A nanobody against a gammaproteobacterial DUF302 domain-containing protein

The site on this DUF302 domain-containing protein posed a problem of mixed chemistry. A helix face, a short loop and a stretch of strand placed hydrophobic side chains among hydroxyl groups and backbone amides. A binder had to cover the former while replacing the hydrogen bonds that the latter would otherwise make with water.

Target sequence: MYCVMTTEKTFEQACEALSITVTSIPFGVLHIHDLGATLRSKGFDFAEECRVFEVCGPGDASRVLAADMRLNMALPCRISVFTEQGQVKIGMIEPVYLLSCLTDDAAIQTVAAEVQAKLTRAIEQAAQ

Starting nanobody (VHH): EVQLVESGGGLVQAGGSLRLSCVASGIGSSLDDAAWYRQPPGNERDWVATIVGDSTKYADSVKGRFTVSRDNAKNTLYLQMNSLEPEDTATYYCWDQRLMIWGQGTLVTVSS

In silico complex, binder last:
């Protein structure tokens, strides 16, 4: 359900590493949300770091949407870099799990598995 | 509409050098996060190098020989290729990570 890895990198180093490894699969980074900074700027006592990366493989996204346009509501994929309990982590909800909740279509499950393999590799490399 | 245009490819003998350029034009273009890829004849497109902010990373096959750089004032991405080998023969493509667009490619041929 979750793919989460711990890294010895600092939070900023992990964010930079993820941006780089996402280019190698190749995925774009559409937007980055600094959720931790946003919460603190609104006055909440939020001690952790949390940055959410919206990532997209346009070819993979095109294949999914050609099969079922409603799945746009589950896109783009999100990878988070965050801290908890003194550790820096990089993780995502597994695309296979997420899309299996929405459809039984075998062609979409195939794309989800391919995307999950690519994103898992990028997360592993960024965490090293 | 953003366009990426690669240039600087050509024929070079093994051991030689080339510098590739990728110019981004159009509203919203920046090449802040960008990469070079290459497609050898009859093969899939392979990752070569990435630049994100001031950080760079290279494929193992090109480490120490290739350098990626960016000139933000000119919206231009560069690839300096030194100590070229026949295996570096490919069409080289510029990739903008934010816009998820490719350039049209520039051919590099390295003769033995």

All structures and binding outcomes were computed from models of the complex, and none was measured. Residues were numbered sequentially along each chain, without an antibody numbering scheme. The starting nanobody, which had no reliably modelled binding position, served as the first lead.

Trial 1. Introducing T50R/S55A/K57R/M100F lowered predicted binding. The first three substitutions lay in CDR2 and the last in CDR3. Neither version settled convincingly on the target, so contacts could not explain the decline, and the starting sequence was kept.

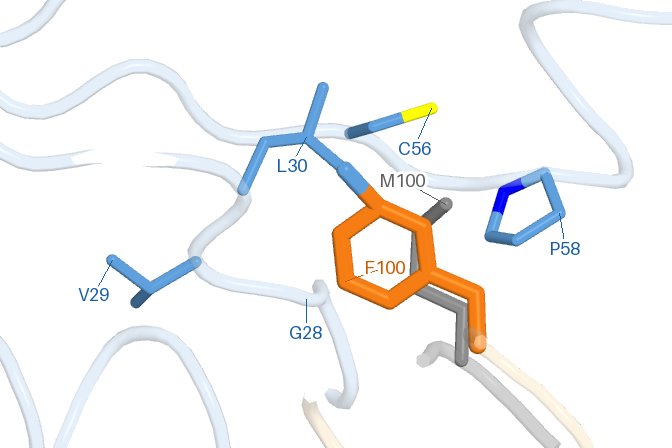
Binder substitution M100F with target G28, V29, L30, C56 and P58; in close-ups the old side chain is gray, the new one orange and the target's residues blue. These views use one predicted model apiece and draw its polar contacts as dashes; a bond that most other predictions lack is treated as absent in the text.

Trial 2. With T50K/V52Y/S55P/K57R applied, binding was presumably reduced. These substitutions added bulk, charge and a backbone constraint to CDR2. The placement remained uncertain, leaving no basis for blaming any one of them, and the set was dropped.

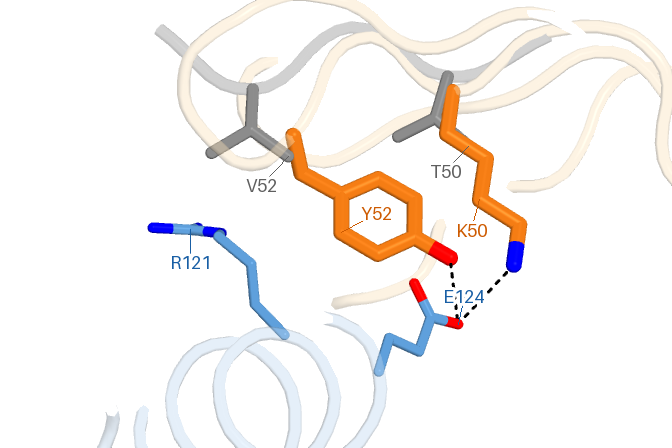
Binder substitutions V52Y and T50K with target R121 and E124, the old binder laid onto the new pose.

Trial 3. For variant Q97A, predicted affinity was far higher than for the current lead. A well-defined complex appeared, in which A97 of CDR3 rested against target T23 and formed a main-chain hydrogen bond with target V29. Glutamine has the same backbone groups, so its longer side chain had probably kept the loop from approaching the strand. Q97A was carried forward.

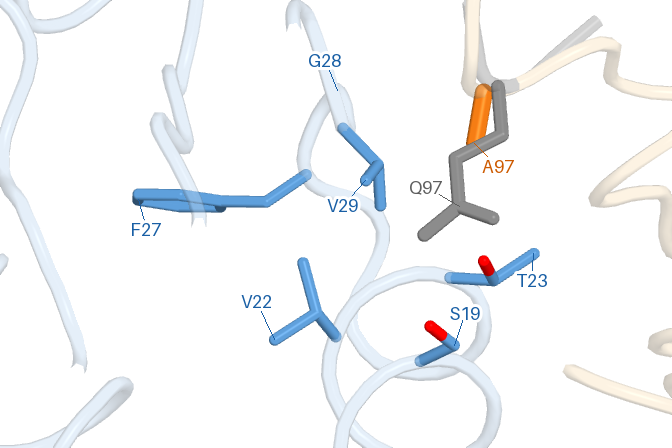
Binder substitution Q97A with target S19, T23, F27, G28 and V29.

Trial 4. After V52T/K57H/A97L/M100L, modelled binding deteriorated sharply. In the current lead, V52 covered target S19 and I20, K57 lay against target I20, and M100 reached target G28, L30, C56 and P58. The variant had no dependable binding position and was discarded. Renewed crowding at binder position 97 was a plausible cause, though it was not isolated.

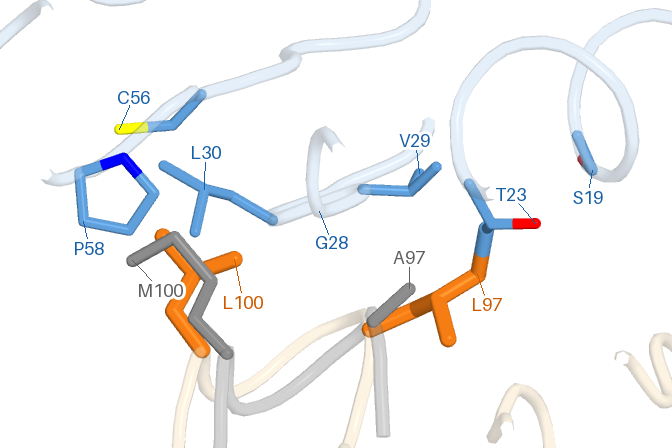
Binder substitutions M100L and A97L with target S19, T23, G28, V29, L30, C56 and P58.

Trial 5. With A97V, the binder was expected to bind much less tightly. Valine kept the main-chain bond to target V29 and extended side-chain contact from target T23 to G28 and V29. However, binder Y37, W47 and T50 all lost hydrogen bonds to target S24, with T50 switching to T23. The branched side chain seemed to shift the binder along the helix at a cost exceeding the added contact, and alanine stayed.

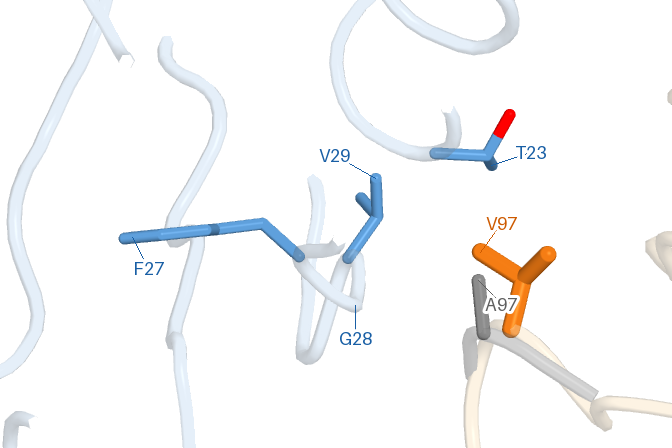
Binder substitution A97V with target T23, F27, G28 and V29.

Trial 6. Introducing A34L/T50K/S55N/R98Y greatly lowered predicted binding. Previously, A34 of CDR1 had grazed target T23, while T50 had met target I20 and T23 and hydrogen-bonded to S24. Binder S55 had bonded to target E16, and R98 had leaned on target V29. With all four enlarged or reshaped, no trustworthy complex emerged, and the set was rejected without a single cause being identified.

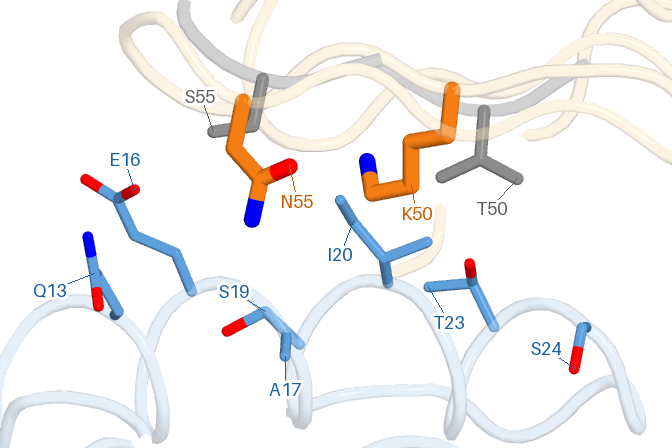
Binder substitutions T50K and S55N with target E16, S19, I20, T23 and S24.

Trial 7. With A35S applied, binding was presumably reduced. The CDR1 alanine had only brushed target T23, whereas serine hydrogen-bonded to its backbone. Framework Y37 lost its own bond to that backbone, suggesting that the new hydroxyl merely displaced a better partner. Alanine was retained.

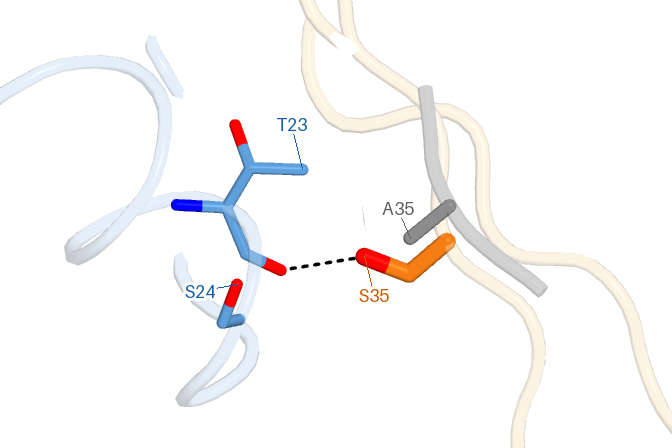
Binder substitution A35S with target T23 and S24.

Trial 8. For variant A97S, predicted affinity was similar to that of the current lead. Serine preserved alanine's contacts and added hydrogen bonds to target T23 and the backbone of target F27 and V29. It was evidently small enough to fit, but the new bonds may only have repaid the cost of removing water from its hydroxyl. The lead was unchanged.

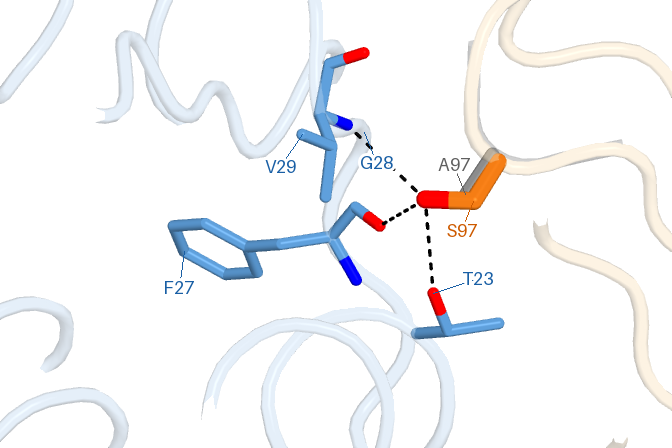
Binder substitution A97S with target T23, F27, G28 and V29.

Trial 9. After T50Y, modelled binding deteriorated severely. Threonine had offered both nonpolar contact with target I20 and T23 and a hydrogen bond to target S24. With tyrosine the complex could no longer be placed reliably, probably because the ring was too large for the space against the helix. T50 was kept.

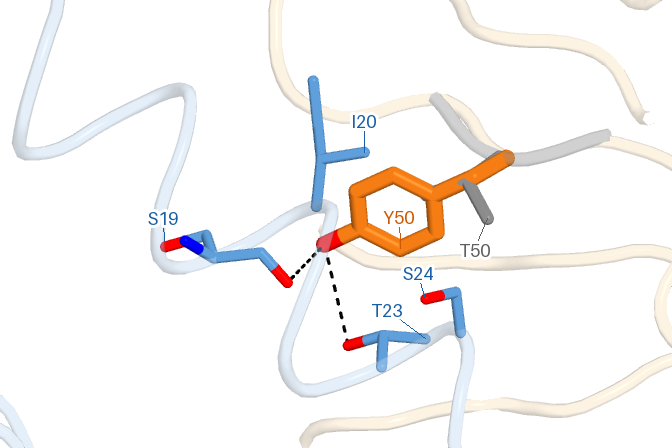
Binder substitution T50Y with target S19, I20, T23 and S24.

Trial 10. With M100L, the binder was expected to bind more tightly. Leucine met the same target residues as methionine: G28, L30, C56 and P58. Binder W95 gained a hydrogen bond to the target F27 backbone, Y37 settled against target S24, and T50 moved its bond from S24 to T23. Binder W47 lost its bond to target S24, and R98 eased away from target V29. The less flexible leucine may have seated CDR3 better on this hydrophobic patch, and it joined Q97A in the current lead.

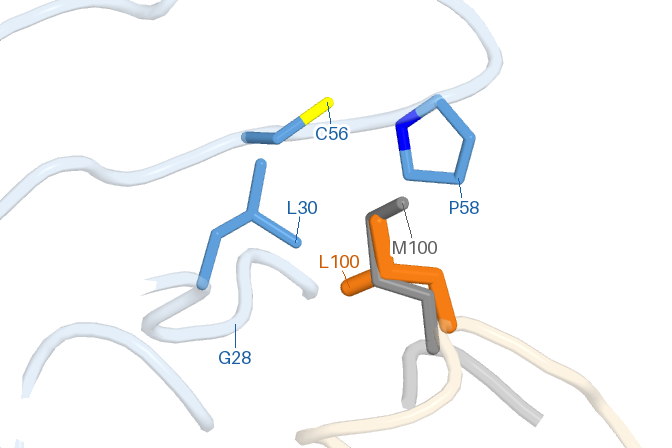
Binder substitution M100L with target G28, L30, C56 and P58.

Trial 11. Introducing D33I lowered predicted binding. The CDR1 aspartate had no consistent partner, while isoleucine reached target V29, as did binder R98 through both side-chain contact and a bond to its backbone. In exchange, Y37 lost its bond to the target I25 backbone, and W95 lost both its bond to target F27 and its contact with target P58. The losses appeared to outweigh the gains, and the substitution was not adopted here.

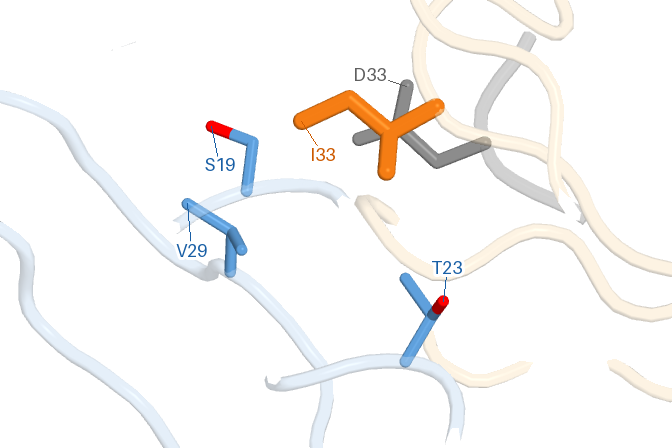
Binder substitution D33I with target S19, T23 and V29.

Trial 12. With R98H applied, binding was presumably reduced. Arginine had only skimmed target V29 and L30, whereas histidine bonded to the V29 backbone. Binder W47 and T50 regained bonds to target S24, T50 gave up its bond to T23, and K57 bonded to target Q125. These largely favorable-looking changes did not explain the decline, and R98 stayed.

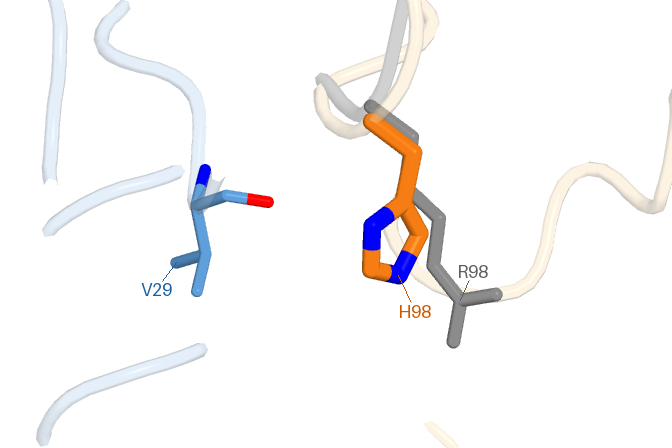
Binder substitution R98H with target V29.

Trial 13. For variant T50Y, now made alongside L100, predicted affinity was far lower. Threonine's contact with target I20 and T23 and its bond to T23 gave way to an unresolved binding position. The repeat supported a size limit at this CDR2 position, and threonine was again retained.

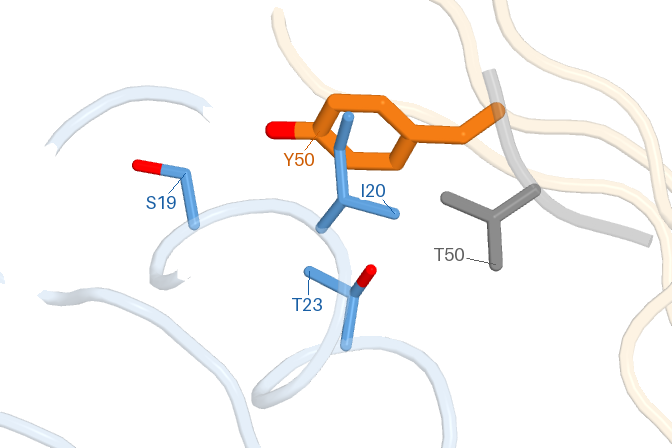
Binder substitution T50Y with target S19, I20 and T23.

Trial 14. After V52P, modelled binding deteriorated sharply. Valine had covered target S19 and I20, but the proline variant found no credible placement. Proline removes a backbone NH and restricts the chain, so it may have distorted CDR2. It was discarded.

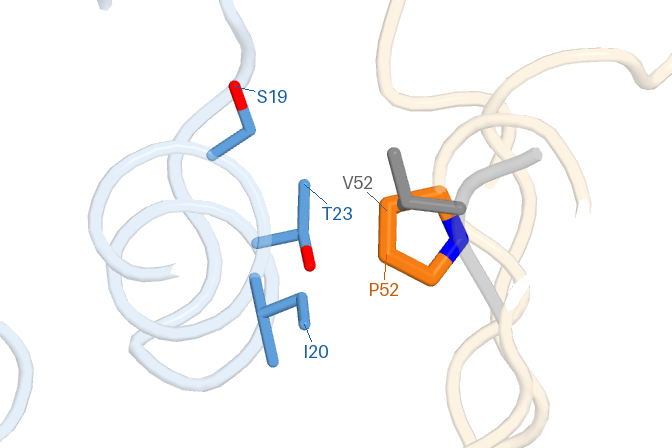
Binder substitution V52P with target S19, I20 and T23.

Trial 15. With T50S/V52M/A97S/R98I, the binder was expected to bind much less tightly. S50 kept the hydrogen bond to target T23 but no longer nestled against it, while M52 still covered target S19 and I20. S97 lacked the main-chain bond to target V29, and I98 had no lasting partner. Binder K57 gained contact with target T21, but S55 lost its bond to target E16 and L100 left target L30. Both ends of the interface seemed to loosen, with no substitution singled out, and the lead stood.

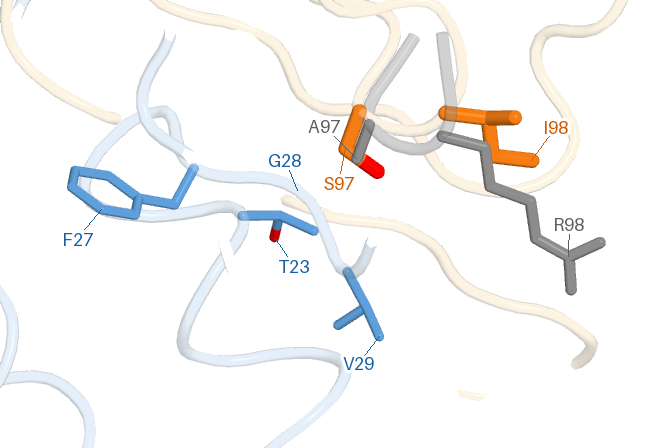
Binder substitutions A97S and R98I with target T23, F27, G28 and V29.

Trial 16. Introducing S55N/W95Y/R98P/L100Y greatly lowered predicted binding, and no convincing complex remained. W95 had spanned target P26, F27 and P58 and bonded to the F27 backbone, while L100 had occupied the neighboring hydrophobic patch. The set also replaced the serine bonded to target E16 and put proline beside the CDR3 residue paired with the target strand. Any of these could have contributed, and none was kept.

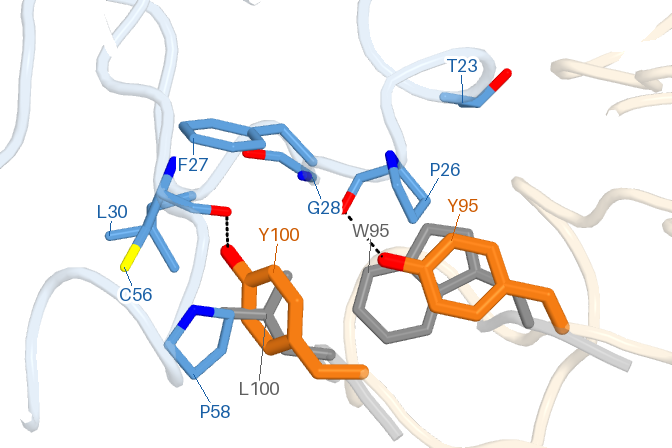
Binder substitutions L100Y and W95Y with target T23, P26, F27, G28, L30, C56 and P58.

Trial 17. With D33I/D54S/K57G/L99R applied, binding was presumably enhanced. I33 again reached target V29, and S54, replacing an aspartate without a steady partner, came lightly against target E16. G57 kept only a trace of lysine's contact with target I20, and position 99 remained without a regular contact. Binder V52 gained target E16 and W95 gained target T23 and G28, while Y37 lost its hold on target S24 and I25. Removing negative charge near E16 may have helped. Since D33I alone had been unfavorable, the gain depended on at least one of its companions, and all four were carried forward.

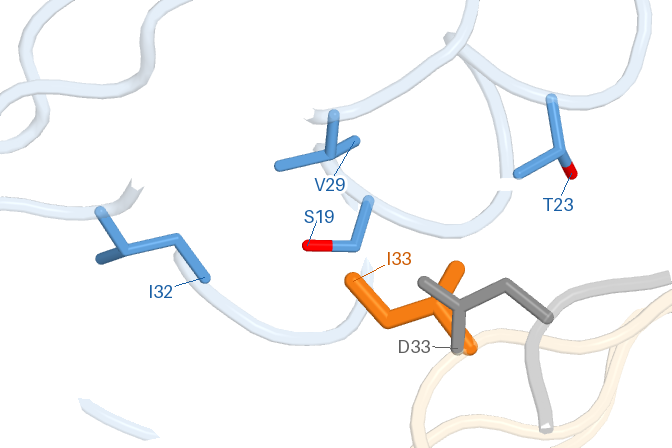
Binder substitution D33I with target S19, T23, V29 and I32.

Trial 18. For variant S29A/I33F/G57A/A97S, predicted affinity was similar to that of the current lead. Binder position 29 stayed out of steady contact, and A57 barely reached target I20. F33 spread from target V29 to S19 and I32, S97 bonded to target T23 and the F27 and V29 backbone, and Y37 recovered target S24 and I25. Against this, T50 lost its bond to target T23, V52 left target E16, and W95 left target G28. The changes appeared to cancel, and the lead was kept.

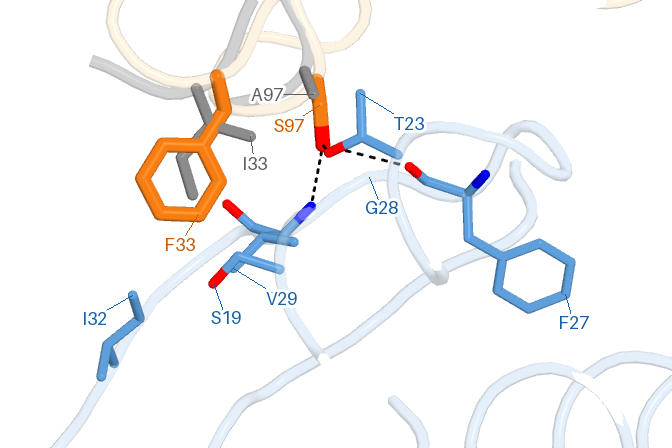
Binder substitutions A97S and I33F with target S19, T23, F27, G28, V29 and I32.

The best design was that of trial 17, carrying D33I/D54S/K57G/Q97A/L99R/M100L. Its interface was modelled with confidence, and its predicted binding was far better than that of the start.

Final sequence: EVQLVESGGGLVQAGGSLRLSCVASGIGSSLDIAAWYRQPPGNERDWVATIVGSSTGYADSVKGRFTVSRDNAKNTLYLQMNSLEPEDTATYYCWDARRLIWGQGTLVTVSS

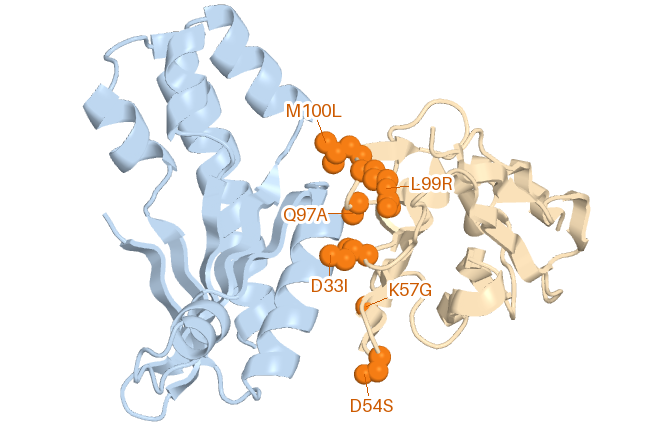
The whole final complex, with the target pale blue, the binder pale orange and the side chains that differ from the start as orange spheres.

Along the target strand, the predictions favored a very small residue at binder position 97, alanine or serine, which allowed main-chain pairing with target V29. Beside it, R98 bonded to the V29 backbone, W95 covered target T23 and P26 through G28, and leucine was preferred to methionine at position 100, against target L30 and P58. I33 added nonpolar contact with target V29, but was favored only together with other substitutions.

Along the target helix, the favored design used compact CDR2 side chains: T50 against target I20 and T23, V52 over target E16, S19 and I20, and S55 hydrogen-bonded to target E16. Framework W47 covered target I20 and S24, while Y37 bonded to the target T23 backbone and lay against P26. The predictions argued against valine or glutamine at binder position 97, tyrosine at 50, proline at 52, serine at 35 and histidine at 98. Added hydrogen bonds or nonpolar contacts did not by themselves improve predicted binding, and they often came at the expense of existing ones.